The target was a helix-turn-helix protein from Pseudomonadota, possibly a single domain of it.

Target sequence: MTPLQYQKKLRLLEARRMIPAQGMKVGSAAYATDYESPSQFSREYARMFGLPPKQDATTGSLALEDDVVKPRG

Starting antibody Fv, with VH and VL each numbered sequentially: VH: EVQLQESGPSLVKPSQTLSLTCSVTGDSITRRLWSWIRKFPGNKLEYMGYIDPDGDTYYHPSLKSRISITRDTSKNQYYLQLNSVTTEDTATYYCARISLMYWGQGTSVTVSS VL: DIVLTQSPATLSVTPGDSVSLSCRASQSVGSFLHWYQQKSHESPRLLIKYAKFRESGIPSRFSGSGSGTDFTLSINSVETEDFGMYFCQQSRQLPLTFGGGTKLEIK

Modelled complex:
Amino acid sequence: MTPLQYQKKLRLLEARRMIPAQGMKVGSAAYATDYESPSQFSREYARMFGLPPKQDATTGSLALEDDVVKPRG
Amino acid sequence: EVQLQESGPSLVKPSQTLSLTCSVTGDSITRRLWSWIRKFPGNKLEYMGYIDPDGDTYYHPSLKSRISITRDTSKNQYYLQLNSVTTEDTATYYCARISLMYWGQGTSVTVSS
Amino acid sequence: DIVLTQSPATLSVTPGDSVSLSCRASQSVGSFLHWYQQKSHESPRLLIKYAKFRESGIPSRFSGSGSGTDFTLSINSVETEDFGMYFCQQSRQLPLTFGGGTKLEIK
Repeated sequence: MTPLQYQKKLRLLEARRMIPAQGMKVGSAAYATDYESPSQFSREYARMFGLPPKQDATTGSLALEDDVVKPRG
Repeated sequence: EVQLQESGPSLVKPSQTLSLTCSVTGDSITRRLWSWIRKFPGNKLEYMGYIDPDGDTYYHPSLKSRISITRDTSKNQYYLQLNSVTTEDTATYYCARISLMYWGQGTSVTVSS
Repeated sequence: DIVLTQSPATLSVTPGDSVSLSCRASQSVGSFLHWYQQKSHESPRLLIKYAKFRESGIPSRFSGSGSGTDFTLSINSVETEDFGMYFCQQSRQLPLTFGGGTKLEIK
């Protein structure tokens, strides 16, 4: 694993955590972890975790009632 | 090249509202997270909040009752309003784009009678 | 809020010395710790992102290490342009927070 690949993995894991834990929108989590666009983020996320971010947040956040797909602050 | 520039008054009286503008070139404020940060005398930095592509905001909890971050997408500008200022709000104010790689040059604001 | 404590507050050195600046977090931030340099009357400049990844254009004498709660910025062979303030910043959780800074000054 190259240093850049490792950095990307860390960023994806953190974004995955931020969405349910802090009620952060998917697109905001992408930008907060230095992705150029939400679409790039979604592709990279799905490649790593097997699901798009919105779908993963719904499945992974059943214990959290704060839906990170559309938080309002 | 992304550039941010703050503008607004350098002196504000206590109890008034501090209003600042960040003018952005080289990127659209309808993308990314656009932030305000301030640096107090003594070199303490405080993250104040951001506005997102939908126009929704995050505010530091200690400021939430007094702060407003808004934008005008047609001018590619976003704004800070801080109500009911005191001398403790004297600081250099920066606009910045998350991930905080791009900062404005900063504008010094003194709150004094 | 995650509190970042930087030490020492001031570090007085001669050009050519090698130094280490410390940043300690009140709770784990993983690798989501970043280092900035700020010279007088300038905006902060990002040096190191994600604890150890040097930004483009930053000299190789700057390096970062650490994870969790203890982080170090190292400067090998300090040059005269390196004097100024250094801040750490965490992006693990909102609000983003900064350390109190270390002033690197000429002895």

All structures and effects on binding described here came from computational prediction, and none was measured in a laboratory.

The first mutant changed VL tyrosine 50 to glycine, in CDR-L2, and gave a predicted loss against the starting design, which remained the incumbent. The tyrosine had lain against target Gln7 and Arg11. Glycine left no side chain to cover this helical surface, which may explain why the mutant could not be placed reliably on the target.

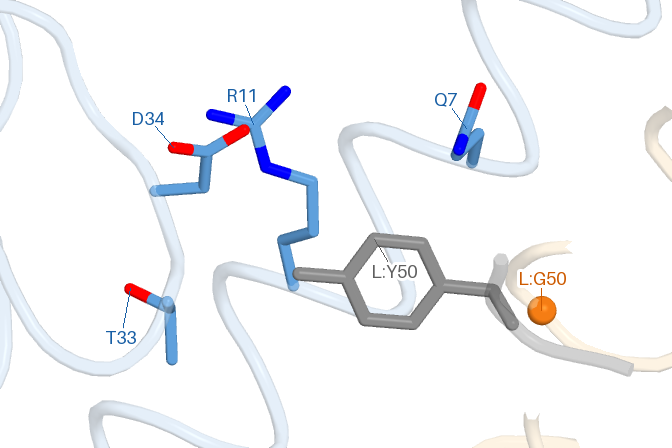
VL tyrosine 50 to glycine near target Gln7, Arg11, Thr33 and Asp34, with the old side chain gray, the new one orange and target residues blue. Each close-up shows one of several predicted models, with close polar atoms joined by dashes; the discussion ignores those that don't recur across predictions.

Mutating VL arginine 92 to tyrosine, in CDR-L3, was predicted to be beneficial, and this mutant became the incumbent. The arginine had formed a salt bridge with target Glu14 but also sat close to the positive charge of target Arg17. Tyrosine kept the backbone hydrogen bond to Arg17, packed against it and added a side-chain hydrogen bond, while VL Ser31 gained contact with target Leu10. Relief of the charge repulsion probably outweighed the lost bridge.

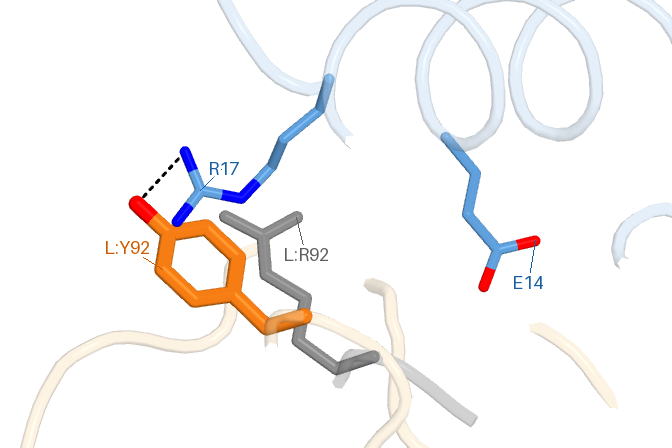
VL arginine 92 to tyrosine, with target Glu14 and Arg17.

The next mutant combined VH leucine 33 to histidine (CDR-H1) with VL phenylalanine 53 to tryptophan (CDR-L2). It was far inferior by the score and was discarded. The leucine had rested on target Ser28 and Ala32, and the phenylalanine on target Pro3, Tyr6 and Gln7. No dependable pose emerged. A polar ring at the first site or a larger ring at the second could have spoiled the fit.

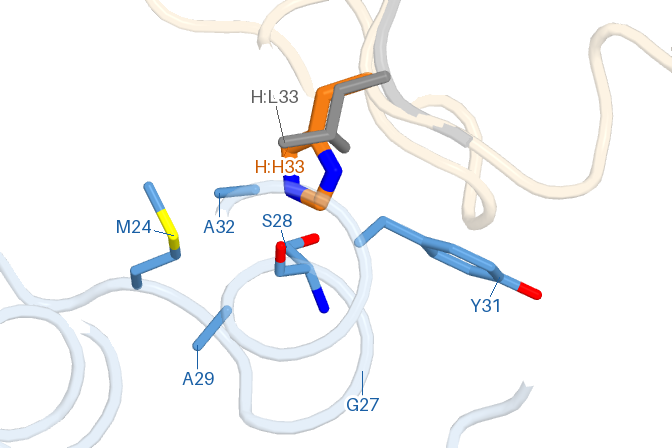
VH leucine 33 to histidine, laid onto the earlier pose, with target Met24, Gly27, Ser28, Ala29, Tyr31 and Ala32.

VL glycine 30 to phenylalanine, in CDR-L1, produced a predicted loss and was not retained. The glycine had only grazed target Asp67, whereas the ring packed against target Val68, near the C-terminus. This added nonpolar contact did not explain the decline.

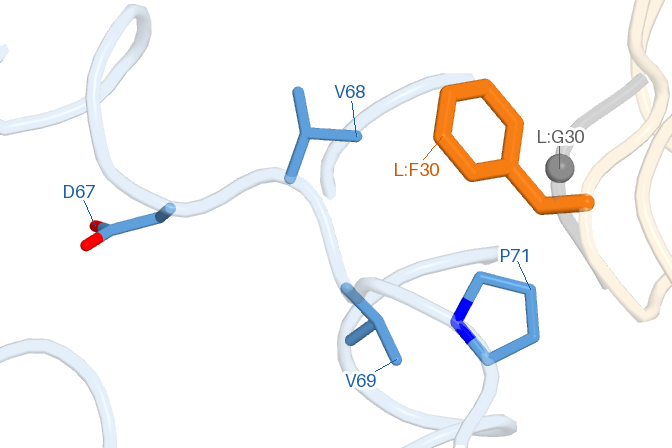
VL glycine 30 to phenylalanine, with target Asp67, Val68, Val69 and Pro71.

Pairing VH isoleucine 98 to asparagine (CDR-H3) with VL glycine 30 to phenylalanine gave a predicted gain, and both mutations entered the incumbent. The isoleucine had packed on target Ala32; asparagine instead lay against target Tyr31 and hydrogen-bonded to its backbone. VL Phe30 reached target Val68 and Val69. Elsewhere, VH Arg31 gained a salt bridge with target Glu36 and VH Asp52 a hydrogen bond to target Ser28, while VH Arg32 lost its bond to the backbone of target Tyr35. Since the phenylalanine alone had been unfavorable, the gain pointed to the asparagine, whose short amide could satisfy a backbone group as isoleucine could not.

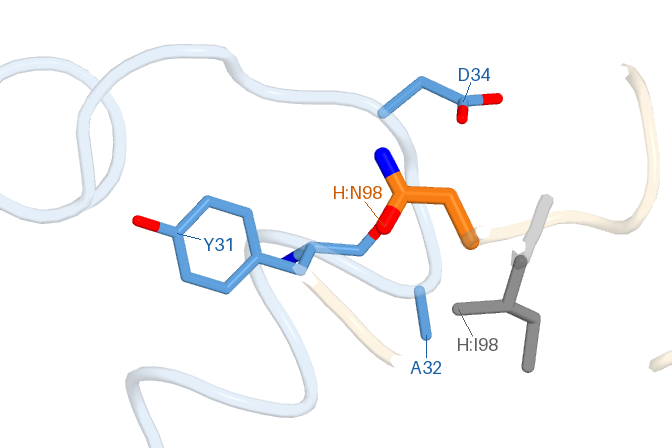
VH isoleucine 98 to asparagine, with target Tyr31, Ala32 and Asp34.

VH asparagine 98 to lysine, together with VL tyrosine 50 to isoleucine, was predicted to be strongly deleterious, and the incumbent stood. The mutant replaced both the amide bonded to the backbone of target Tyr31 and the ring that now covered target Leu10, Arg11 and Glu14 and hydrogen-bonded to Glu14. Its pose was too uncertain to interpret, and the two effects could not be separated.

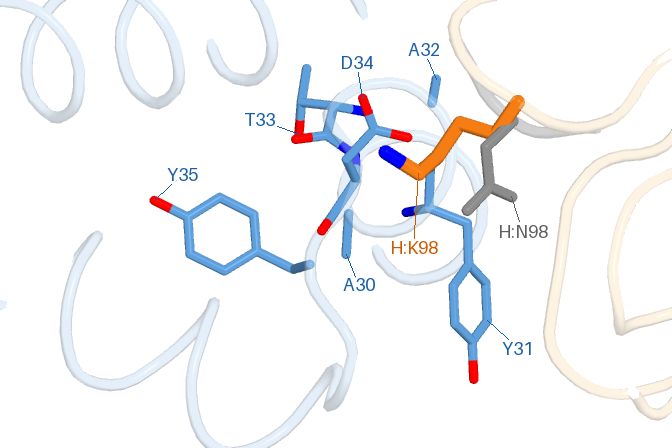
VH asparagine 98 to lysine, laid onto the earlier pose, with target Ala30, Tyr31, Ala32, Thr33, Asp34 and Tyr35.

A mutant carrying only VL phenylalanine 53 to isoleucine showed a large predicted loss and was rejected. The ring had spanned target Pro3, Tyr6 and Gln7, and without it no credible complex was modelled. Isoleucine is also nonpolar, so the site appeared to depend on the flat shape and reach of phenylalanine.

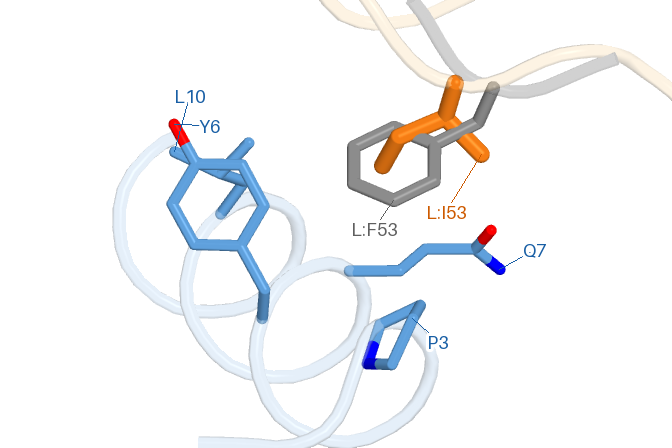
VL phenylalanine 53 to isoleucine, with target Pro3, Tyr6, Gln7 and Leu10.

With VL tyrosine 50 changed to methionine, the design was far inferior to the incumbent by the score and was dropped. It had no well-defined pose. Flexible methionine offered neither a broad ring for target Leu10 and Arg11 nor a hydroxyl for target Glu14. Glycine and isoleucine had lacked the same features, suggesting a need for tyrosine's combination of packing and hydrogen bonding.

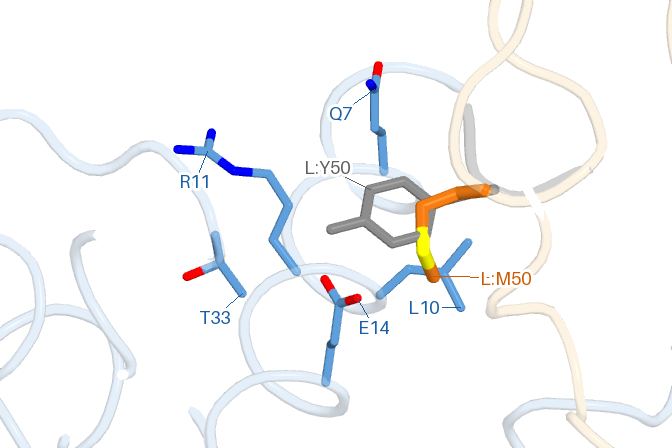
VL tyrosine 50 to methionine, laid onto the earlier pose, with target Gln7, Leu10, Arg11, Glu14 and Thr33.

VH leucine 33 to tyrosine and VL phenylalanine 30 to leucine together caused a large predicted loss, and neither was kept. The pose shifted: VH Tyr33 left the leucine's site on target Ser28 and Ala32, bonded to the backbone of target Gly27 and packed on Gly27, Tyr31 and Glu36 through Pro38. VL Leu30 gave up the target valines and only brushed target Glu14. VH Tyr47 gained contact with target Tyr31, but VH Arg31 lost its bridge to target Glu36 and VH Tyr50 its packing on target Met24. The new contacts apparently did not compensate for the displacement.

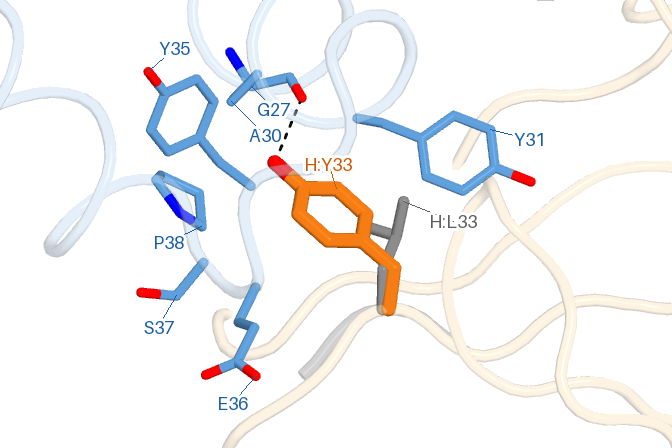
VH leucine 33 to tyrosine, with the old binder laid onto the new pose, near target Gly27, Ala30, Tyr31, Tyr35, Glu36, Ser37 and Pro38.

Changing VL glutamine 93 to tryptophan, in CDR-L3, was predicted to be deleterious, so the glutamine stayed. It had made only marginal contact with target Arg17 and Gln22, while tryptophan packed on target Ala21 and Gln22. The contacts gave no clear reason for the loss.

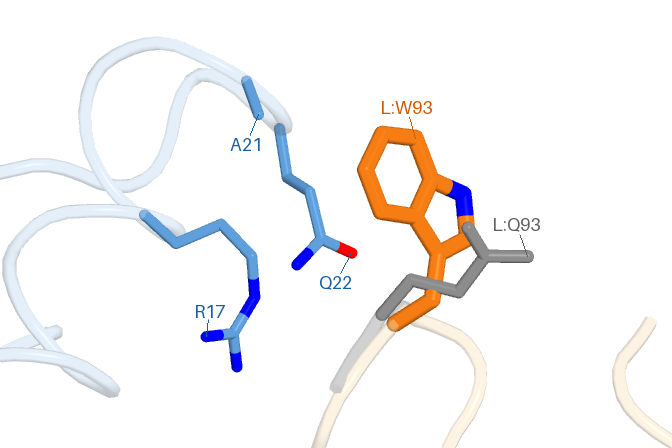
VL glutamine 93 to tryptophan, with target Arg17, Ala21 and Gln22.

A CDR-L3 mutant joined VL serine 91 to arginine with VL tyrosine 92 to tryptophan. It scored as far inferior and was set aside. Arginine replaced the serine's hydrogen bond to target Glu14 with a salt bridge. Tryptophan kept the packing and backbone bond to target Arg17, but lost the side-chain bond to it and the backbone bond to target Gln22. Although VH Arg97 gained a bridge to target Asp34, VH Asp52 lost its links to target Lys25 and Ser28. The bulkier pair may have unsettled the wider interface.

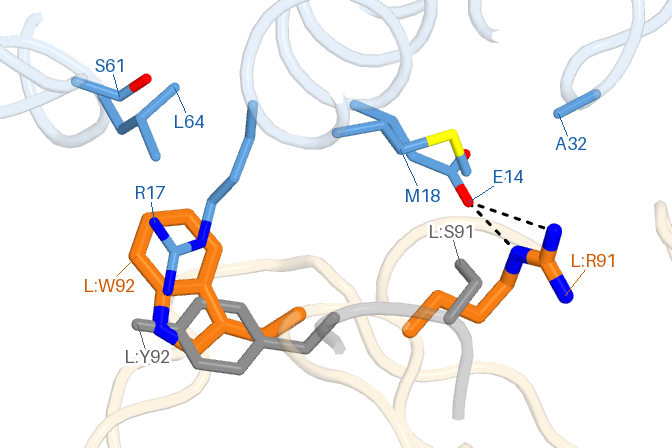
VL serine 91 to arginine and tyrosine 92 to tryptophan, with target Glu14, Arg17, Met18, Ala32, Ser61 and Leu64.

For VH arginine 32 to tyrosine (CDR-H1) plus VL phenylalanine 53 to threonine, the result was a large predicted loss, leaving the incumbent unchanged. The arginine had packed on target Tyr31 and paired with target Glu36, a salt bridge that tyrosine cannot form. Threonine removed the ring over target Pro3, Tyr6 and Gln7. No trustworthy pose was found, and the earlier isoleucine result suggested that losing this ring might have been enough.

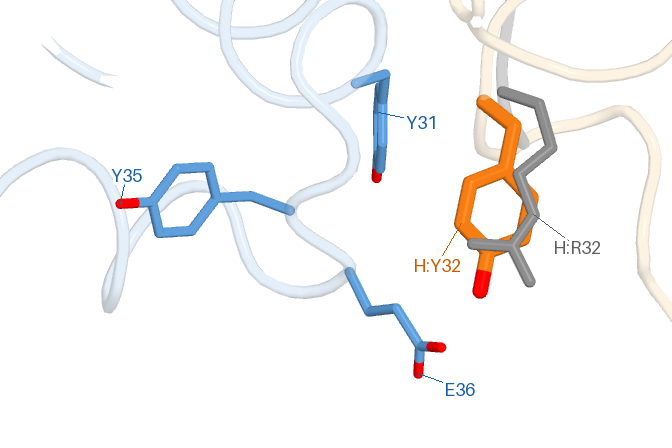
VH arginine 32 to tyrosine, with target Tyr31, Tyr35 and Glu36.

The combination of VH leucine 33 to phenylalanine and VH serine 99 to valine (CDR-H3) was predicted to be strongly deleterious and was not carried forward. The mutant could not be docked with any certainty. Phenylalanine may have crowded target Ser28 and Ala32, and valine lacked the hydroxyl that had bonded to target Asp34. Either could have been responsible.

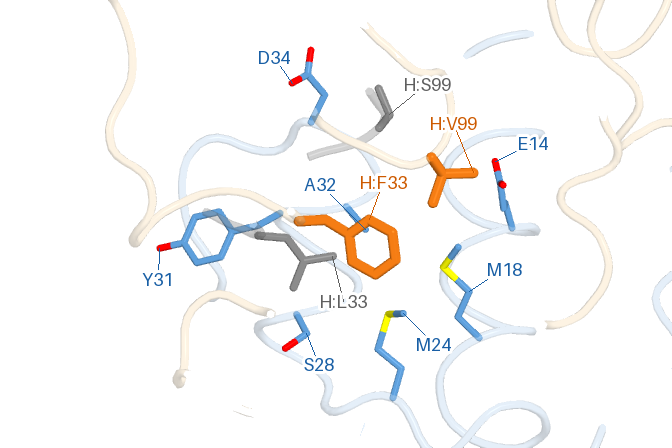
VH leucine 33 to phenylalanine and serine 99 to valine, with target Glu14, Met18, Met24, Ser28, Tyr31, Ala32 and Asp34.

VH proline 53 to aspartate (CDR-H2), made alongside VL lysine 52 to methionine (CDR-L2), was superior by the score, and this mutant became the incumbent. Aspartate packed on target Tyr31, as proline had, and neither residue at VL position 52 contacted the target consistently. The contacts therefore did not explain the predicted gain, and neither mutation could be credited individually.

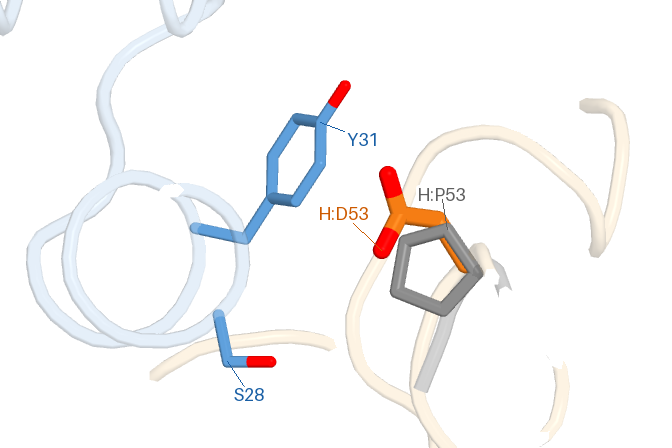
VH proline 53 to aspartate, with target Ser28 and Tyr31.

VL serine 91 to lysine brought a large predicted loss and was discarded. In place of the serine's hydrogen bond to target Glu14, lysine packed on target Glu14, Met18 and Ala32 and bonded to the Ala32 backbone, while VL Phe32 lost contact with target Leu10. As with the arginine mutant, a long cationic side chain seemed poorly accommodated where a small hydroxyl had fitted.

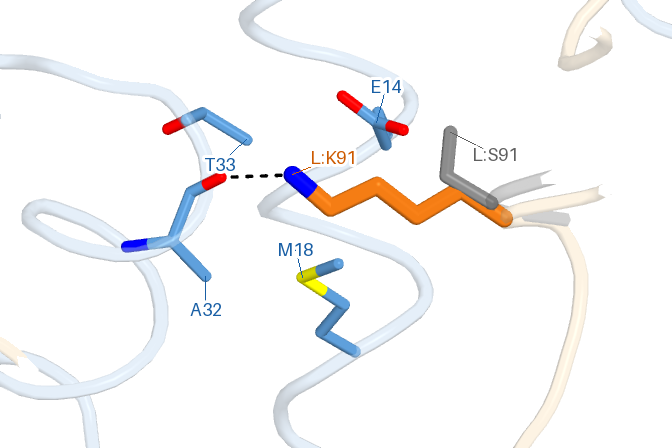
VL serine 91 to lysine, with target Glu14, Met18, Ala32 and Thr33.

Mutation of VH leucine 33 to glycine was predicted to be strongly deleterious, and the leucine was retained. Its packing on target Ser28 and Ala32 was removed, and no reliable pose remained. Together with the histidine, tyrosine and phenylalanine mutants, each of which carried another mutation, this suggested that the site needed a medium-sized aliphatic side chain.

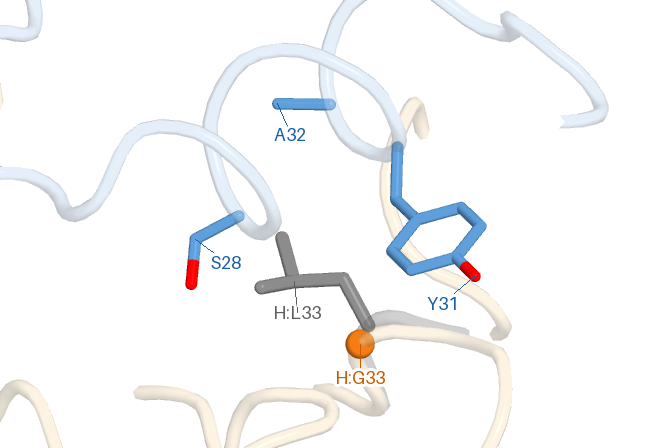
VH leucine 33 to glycine, laid onto the earlier pose, with target Ser28, Tyr31 and Ala32.

The best design carried VH proline 53 to aspartate and isoleucine 98 to asparagine, with VL glycine 30 to phenylalanine, lysine 52 to methionine and arginine 92 to tyrosine. It was far superior to the starting design by the score, although its predicted interface was only moderately confident.

Final design: VH: EVQLQESGPSLVKPSQTLSLTCSVTGDSITRRLWSWIRKFPGNKLEYMGYIDDDGDTYYHPSLKSRISITRDTSKNQYYLQLNSVTTEDTATYYCARNSLMYWGQGTSVTVSS VL: DIVLTQSPATLSVTPGDSVSLSCRASQSVFSFLHWYQQKSHESPRLLIKYAMFRESGIPSRFSGSGSGTDFTLSINSVETEDFGMYFCQQSYQLPLTFGGGTKLEIK

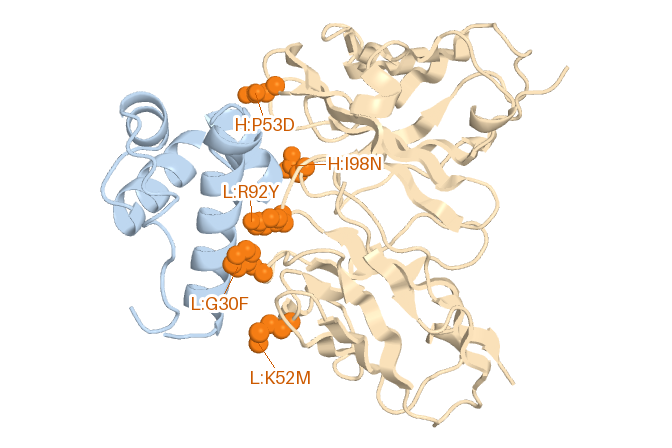
The final complex, with the target pale blue, the binder pale orange and the side chains that differ from the start as orange spheres.

The predictions favored aromatic VL side chains along the target's N-terminal helix: Phe53 over Pro3, Tyr6 and Gln7, Tyr50 over Leu10, Arg11 and Glu14, and a neutral Tyr92 against Arg17. Target Glu14 was best served by the hydroxyls of VL Tyr50 and Ser91. On VH, they favored aliphatic Leu33 against target Ser28 and Ala32, and small, polar Asn98 beside target Tyr31.

Other contacts persisted in the model but were not tested in isolation. VL Phe32 packed on the same N-terminal helix and VL Leu94 on target Gln22. VH Asp52, Asp54 and Asp56 paired with target Lys25, VH Arg32 with target Glu36, and VH Ser99 and VL Lys49 with target Asp34.

The predictions disfavored removing the rings at VL positions 50 and 53, placing a positive charge beside target Arg17 or a long cation at VL position 91, and replacing VH Leu33 with glycine or, less certainly, a ring. Extra bulk at VL position 30 or 93 was also unfavorable on its own, despite the contacts it added.